Designing a minibinder for a cyanobacterial DUF2513 protein

The starting design is a 93-residue helical minibinder set against a DUF2513 domain-containing protein from Cyanophyceae. Its first and third helices supply most of the contacts, at a target site made largely of loops.

Target sequence: MKRDMELIKKILLHIEVSPNFNEPIQTSVDGYEIIDYMYHVKLLREAGFIEIFTNQPISVMGTVPSYFPTCLTWEGHEFLEATKNPTIWKKVMLTIKEKGSGIPIEILKALLIKESLKQFGL

Starting design: SEERRRKEELAEEFKREADRIASELLAAFEDYKREHGVKVDEEEVRKVLVRAKKEMRKVFSRGAETGDEDEMLESINKILAEVVKRFKRIANQ

Backbone model:
């Protein structure tokens, strides 16, 4: 499955704005298949950007594992803030497009942080 | 009959799957309680799981009749998400 950066941003935004006990826990994103959604949640957990209610995913009848994201980690917040700057986001997306697919999510995080530091003159 | 036997086998399979999923949810909630140092009303937890198991079995049965596996999975995930939400509410009481 291919990594979808717009899906990643949508997932993180939804988690950020949801007070966990007053809003439904996200299980999908409109316009995306459940298998793609769960794959990206898995990547975000592996990157340390989100916390999941279950320590292990739940597989229903041997299908793709389901995750139930509950909150952003500190690093997840920092990553999301970097994505909110359209100039930074466009620059990082262009860099990724030039290099093709397969950039590890830790490298994506590093690119977003690097571009954010440039915006602050650091 | 063979058809009746097949339906009984599917119903038992769906029961086993619902029971397995409920056990995984309970284990996850035990970890959550330990990590957050909370005590909960265990009767409320049991009621949530009993209802969830009934709902999941209905969804499995409907999915087997329609053959729409994507709709079945989506419906099951909504049930599981509701369980997680209720568990967190119980833990915050």
């Amino acid at each position: 499955m291919k990594r979808d950066m717009e899906l990643i941003k949508k997932i993180l935004l939804h988690i950020e704005v949801s007070p966990n006990f007053n809003e439904p826990i996200q299980t999908s994103v409109d316009g995306y298949e459940i298998i793609d959604y769960m794959y990206h949640v898995k990547l975000l957990r592996e990157a340390g950007f989100i916390e999941i209610f279950t320590n292990q995913p739940i597989s229903v009848m041997g299908t793709v594992p389901s995750y139930f994201p509950t909150c952003l980690t500190w690093e997840g917040h920092e990553f999301l803030e970097a994505t909110k700057n359209p100039t930074i986001w466009k620059k990082v997306m262009l860099t990724i497009k030039e290099k093709g697919s397969g950039i590890p999510i830790e490298i994506l995080k590093a690119l977003l942080i690097k571009e954010s530091l440039k915006q602050f003159g650091l | 009959s063979e058809e009746r036997r097949r339906k009984e086998e599917l119903a038992e399979e769906f029961k086993r799957e619902a029971d397995r999923i409920a056990s995984e949810l309970l284990a996850a909630f035990e970890d959550y309680k330990r990590e957050h140092g909370v005590k909960v009303d265990e009767e409320e937890v049991r009621k949530v799981l009993v209802r969830a198991k009934k709902e999941m079995r209905k969804v499995f049965s409907r999915g087997a009749e329609t053959g729409d596996e994507d709709e079945m999975l989506e419906s099951i995930n909504k049930i599981l998400a509701e369980v997680v939400k209720r568990f967190k509410r119980i833990a915050n009481q």

All structures and binding effects here are inferred by computation, not observed in experiments.

The binder's helix 1 lies along target residues F53 to M61. Helix 2 touches the target's V60 and M61, while helix 3 runs from there past I34 and F68 to F53. Every mutation is in the binder, and each trial is compared with the parent, the best design up to that point.

Problem 1. Statement: A81I, in helix 3, would impair predicted recognition of the target. True?

Solution. Not true; predicted recognition stays about steady. Alanine touches only the target's F68, while the larger isoleucine also reaches P24 and T27. Elsewhere, some contacts form and others lapse, including that of binder V84 with target I25, so gains and losses may cancel. The parent is unchanged.

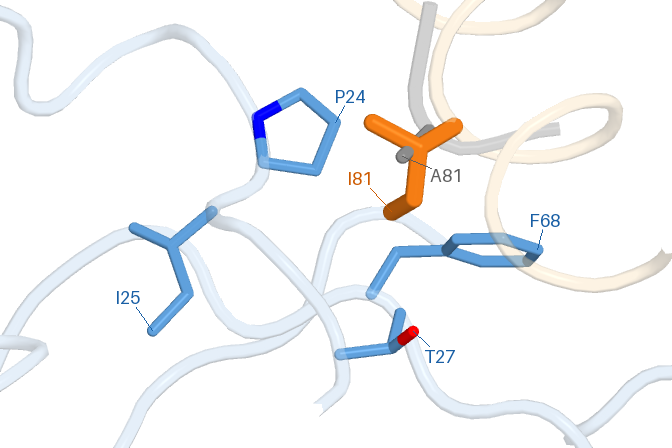
A81I beside target P24, I25, T27 and F68, with the old side chain in gray, the new one in orange and target residues in blue. Only one of the repeated predictions is pictured each time, with dashes for its possible hydrogen bonds; some don't hold up in repeat predictions, and the text doesn't count them.

Problem 2. Would V84L, in helix 3, help or hurt the interaction with the target?

Solution. Help, according to the prediction. Valine rests against the target's I25, F53 and F68. Leucine keeps both aromatic rings and trades I25 for P24 and T54. Its extra reach probably fills this largely nonpolar patch more snugly. V84L is carried forward.

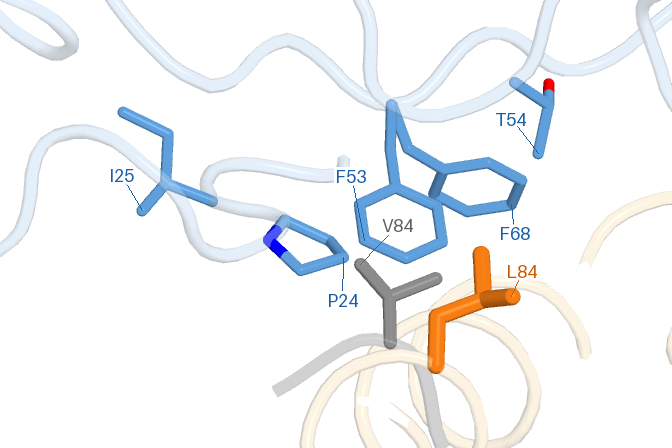
V84L with target P24, I25, F53, T54 and F68.

Problem 3. Does pairing E24D in helix 1 with L84V in helix 3 help or hurt?

Solution. It hurts predicted binding. Both side chains become shorter: aspartate only grazes the target's I58, which glutamate leaned on, and valine gives up target T54. Undoing the leucine plausibly explains some of the loss, but the share due to E24D is unknown. Neither is kept.

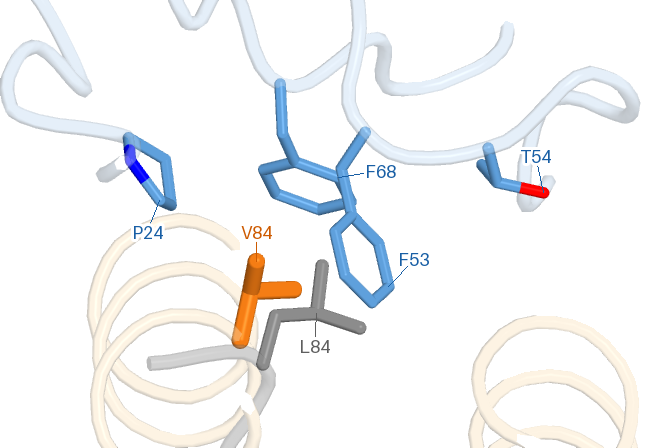
L84V with target P24, F53, T54 and F68.

Problem 4. If D70Q, in helix 3, were the only difference from the parent, would binding remain the same?

Solution. Yes, it is expected to remain about the same. Aspartate sits near the target's E33, another negative charge, and hydrogen-bonds to the backbone of I34. Glutamine removes the like-charge pairing and keeps the bond. The repulsion may cost little, or its relief may be offset as binder E74 loses target S28. The parent stands.

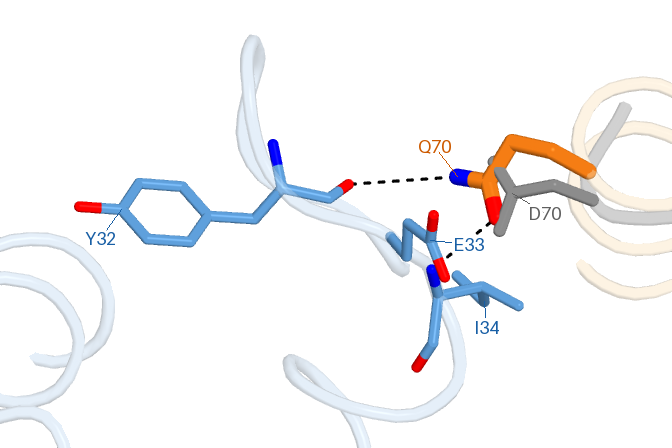
D70Q with target Y32, E33 and I34.

Problem 5. Are N77S and K85I, together in helix 3, deleterious to binding of the target?

Solution. No, the pair is predicted to be neutral. Asparagine touches the target's T27 and hydrogen-bonds to S66, whereas serine merely brushes M38, S66 and F68. Isoleucine meets target P24, as lysine did. The bond to S66 seems dispensable, unless K85I compensates for it. Neither mutation is adopted.

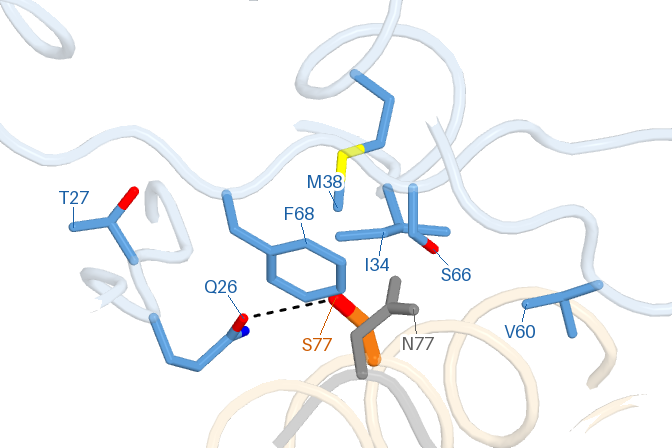
N77S with target Q26, T27, I34, M38, V60, S66 and F68.

Problem 6. Would F60W, in helix 2, make the binder hold the target any differently from the parent?

Solution. Yes, more weakly, by prediction. Tryptophan lies against the target's M61 just as phenylalanine does, gaining no new partner, and binder E24 loses target I58. The bulkier double ring may disturb the fit nearby, though the contacts do not settle the cause. Phenylalanine stays.

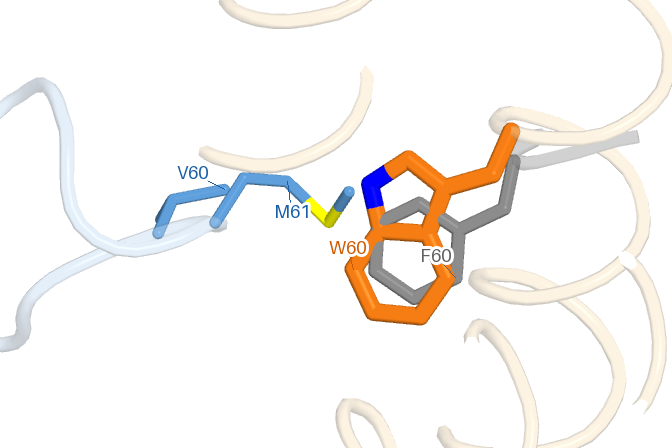
F60W with target V60 and M61.

Problem 7. Statement: E17M, in helix 1, would impair predicted recognition of the target. True?

Solution. True, recognition is computed to suffer. Glutamate both leans on the target's M61 and hydrogen-bonds to its backbone. Methionine preserves the packing but not the bond, and binder R20 also loses its bond to the backbone of target S59. These polar links probably help position the loop. The mutation is dropped.

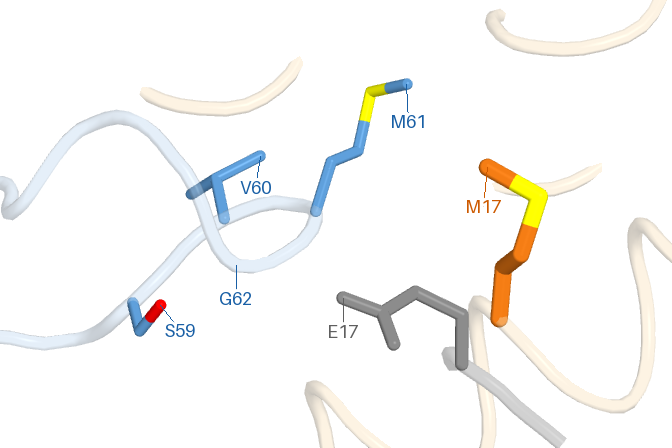
E17M with target S59, V60, M61 and G62.

Problem 8. Would E35M in helix 1, combined with F60Y in helix 2, help or hurt the interaction?

Solution. Neither, really, in the prediction. Glutamate hydrogen-bonds to the target's N55, while methionine finds no lasting partner. Tyrosine keeps the contact with target M61. Unless the effects cancel, the N55 bond matters little and position 60 accepts a single ring more readily than tryptophan's two. The parent is unchanged.

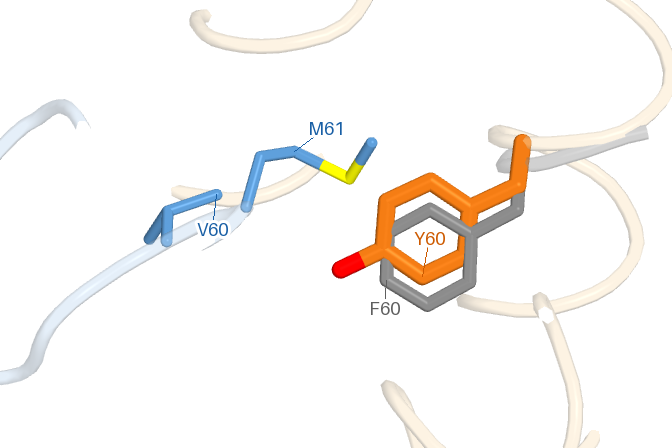
F60Y with target V60 and M61.

Problem 9. Does A81V, in helix 3, help or hurt?

Solution. It helps predicted binding. Valine retains alanine's contact with the target's F68 and adds P24, I25 and Q26. A compact branched side chain seems to suit this loop. Isoleucine brought no gain here, perhaps because of its extra length, although it was tried before V84L was in place. A81V joins V84L in the parent.

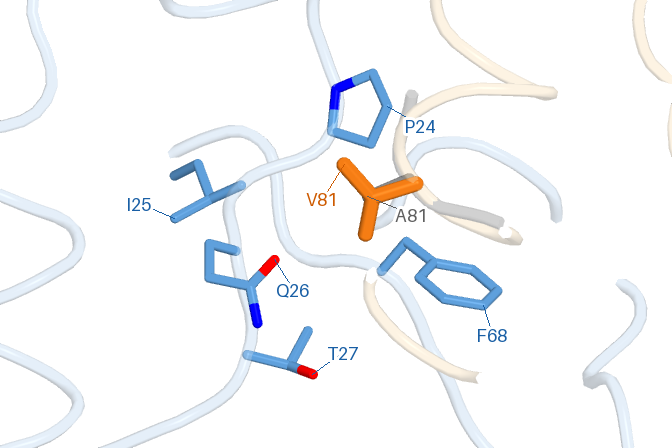
A81V with target P24, I25, Q26, T27 and F68.

Problem 10. If L80R, in helix 3, were the only difference from the parent, would binding remain the same?

Solution. No, it is predicted to fall sharply. Leucine nestles against the target's I58 and F68. With arginine, the binder cannot be placed reliably, so its new contacts are unknown. The likely trouble is forcing a long, charged side chain into a nonpolar spot. Leucine stays.

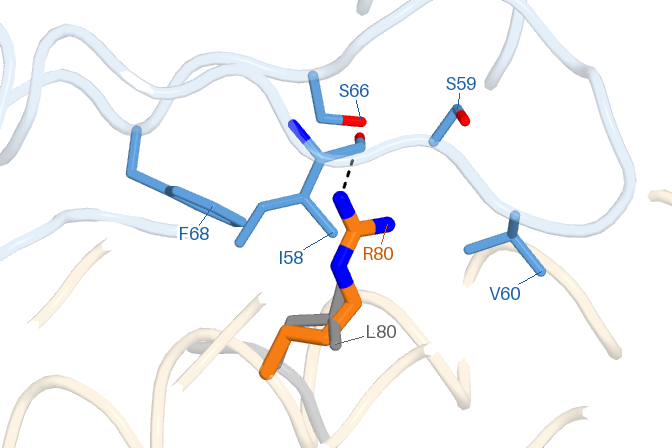
L80R with target I58, S59, V60, S66 and F68.

Problem 11. Are R20Y and E24I, together in helix 1, deleterious to binding of the target?

Solution. Yes, they are predicted to be highly deleterious. In the parent, both residues hydrogen-bond to the backbone of the target's S59, and glutamate also touches I58. The variant yields no trustworthy bound arrangement. Losing these polar links is a plausible cause, but neither mutation can be blamed individually. Both are discarded.

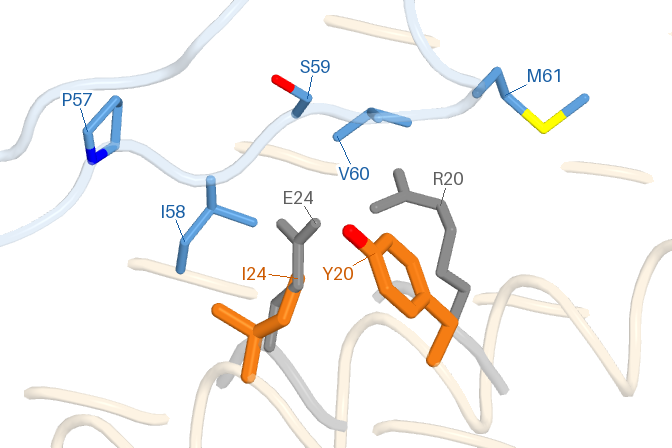
E24I and R20Y with target P57, I58, S59, V60 and M61.

Problem 12. Would E74L with N77A, both in helix 3, make the binder hold the target any differently from the parent?

Solution. Yes, predicted binding is weaker. Glutamate's hydrogen bond to the target's S28 and asparagine's to S66 disappear, and both replacements only skim the surface. Since the S66 bond was lost without apparent cost in trial 5, the cause may be E74L or the two losses combined. Neither is kept.

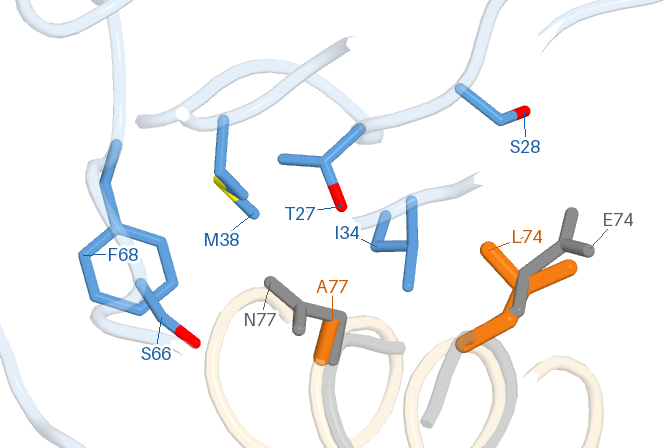
N77A and E74L with target T27, S28, I34, M38, S66 and F68.

Problem 13. Statement: L25E, in helix 1, would impair predicted recognition of the target. True?

Solution. True, and the computed impairment is large. Leucine presses against the target's I58; with glutamate, no dependable model of the complex emerges. Burying a carboxylate beside a hydrocarbon side chain is generally costly, which may explain the result. Leucine remains.

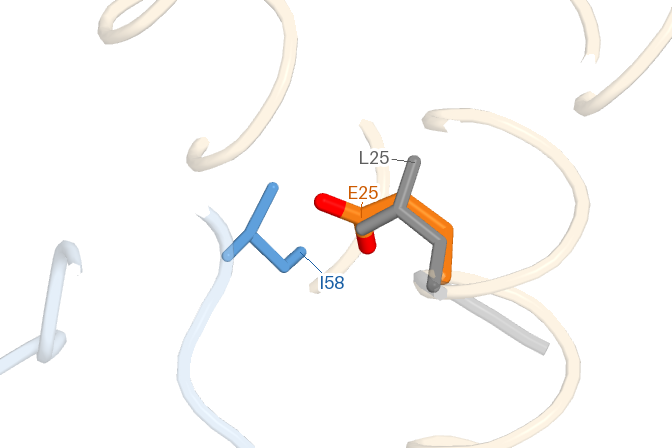
L25E with target I58.

Problem 14. Would L84W, in helix 3, help or hurt the interaction with the target?

Solution. Hurt, the prediction says. Leucine now sits against the target's F53 and F68, and tryptophan adds P24, T54 and I58. However, binder E24 loses target I58, and binder K88 loses target E23. Touching more need not mean fitting better: tryptophan may overfill a space that valine underfills. The parent keeps leucine.

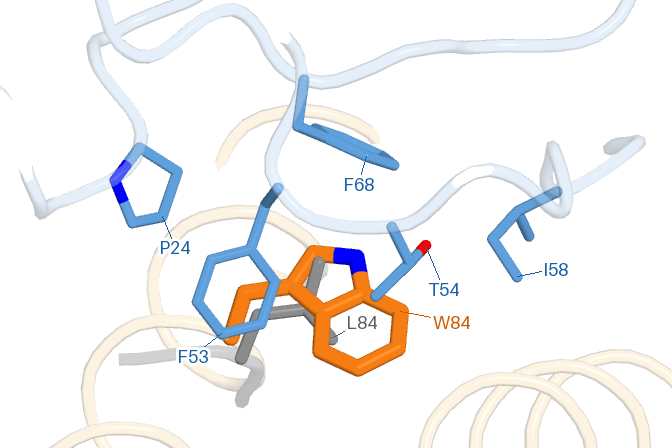
L84W with target P24, F53, T54, I58 and F68.

Problem 15. Does E17V, in helix 1, help or hurt?

Solution. It hurts predicted binding badly. Valine cannot make glutamate's hydrogen bond to the backbone of the target's M61, and it scarcely reaches that residue. Methionine at least kept the packing and lost less, suggesting that both length and a polar tip matter here. Glutamate stays.

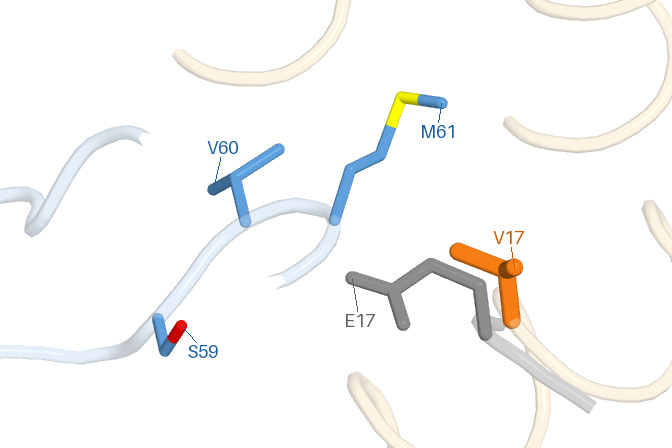
E17V with target S59, V60 and M61.

Problem 16. If A28Y, in helix 1, were the only difference from the parent, would binding remain the same?

Solution. No, it is expected to decrease. Tyrosine keeps alanine's contact with the target's T54, meets F53 and hydrogen-bonds to its backbone. Meanwhile, binder Y32 loses target F53, and binder E24 loses its bond to target S59. The new ring seems to gain at its neighbors' expense, and alanine is retained.

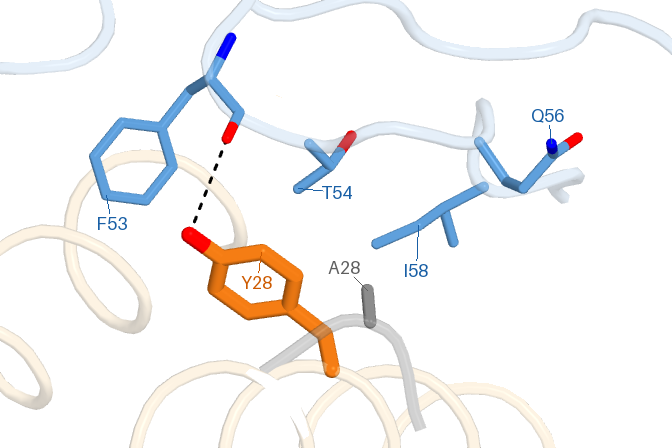
A28Y with target F53, T54, Q56 and I58.

Problem 17. Is R57V in helix 2, together with N77H in helix 3, deleterious to binding of the target?

Solution. No; the pair is predicted to be advantageous. Histidine gives up asparagine's hydrogen bond to the target's S66 and settles against I34, M38 and F68, a nonpolar patch that serine and alanine hardly reached. Position 57 has no persistent target contact before or after. Histidine is thus the likelier contributor, but an indirect effect of R57V cannot be excluded. Both are carried forward.

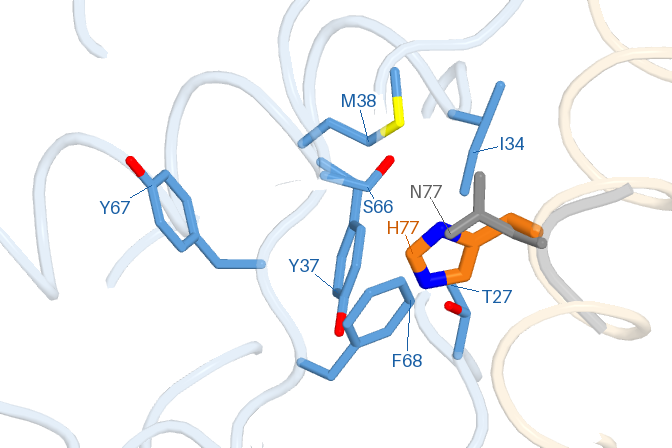
N77H with target T27, I34, Y37, M38, S66, Y67 and F68.

Problem 18. Would D70Y, in helix 3, make the binder hold the target any differently from the parent?

Solution. Yes, more weakly, as modelled. Tyrosine removes the like-charge pairing with the target's E33 and touches E33 and I35, but forfeits the hydrogen bond to the backbone of I34. Glutamine kept that bond and was neutral, so the bond may matter more than the charge. Aspartate stays.

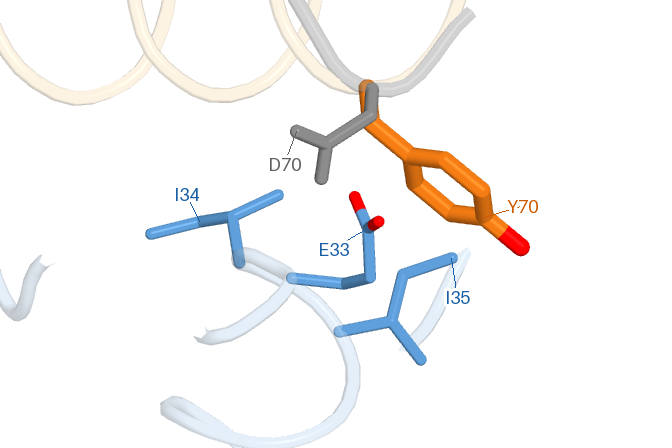
D70Y with target E33, I34 and I35.

The best design overall comes from trial 17 and carries R57V, N77H, A81V and V84L. It is predicted to bind far better than the starting design, with a confidently modelled interface.

Final design: SEERRRKEELAEEFKREADRIASELLAAFEDYKREHGVKVDEEEVRKVLVRAKKEMVKVFSRGAETGDEDEMLESIHKILVEVLKRFKRIANQ

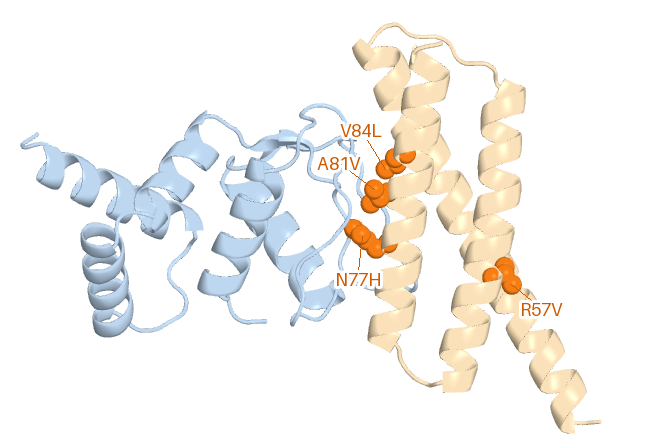
The whole final complex, with the target in pale blue, the binder in pale orange and side chains that differ from the start as orange spheres.

For this target, the predictions favor well-fitted nonpolar side chains against I58, F53 and F68. On the binder, that means leucine at 25, 80 and 84 and valine at 81. Histidine at 77, against the target's I34, M38 and F68, also looks favorable, though it was tried only alongside R57V.

They also favor polar side chains that reach the target's backbone: glutamate at 17 for M61, aspartate or glutamine at 70 for I34, and arginine at 20 with glutamate at 24 for S59, a pair whose separate roles remain unresolved.

The changes to avoid, by these predictions, are charge at binder positions 25 and 80, nonpolar replacements at 17, and oversized rings, namely tyrosine at 28 or 70 and tryptophan at 60 or 84. Added bulk appears to pay only where there is room for it and the backbone hydrogen bonds survive.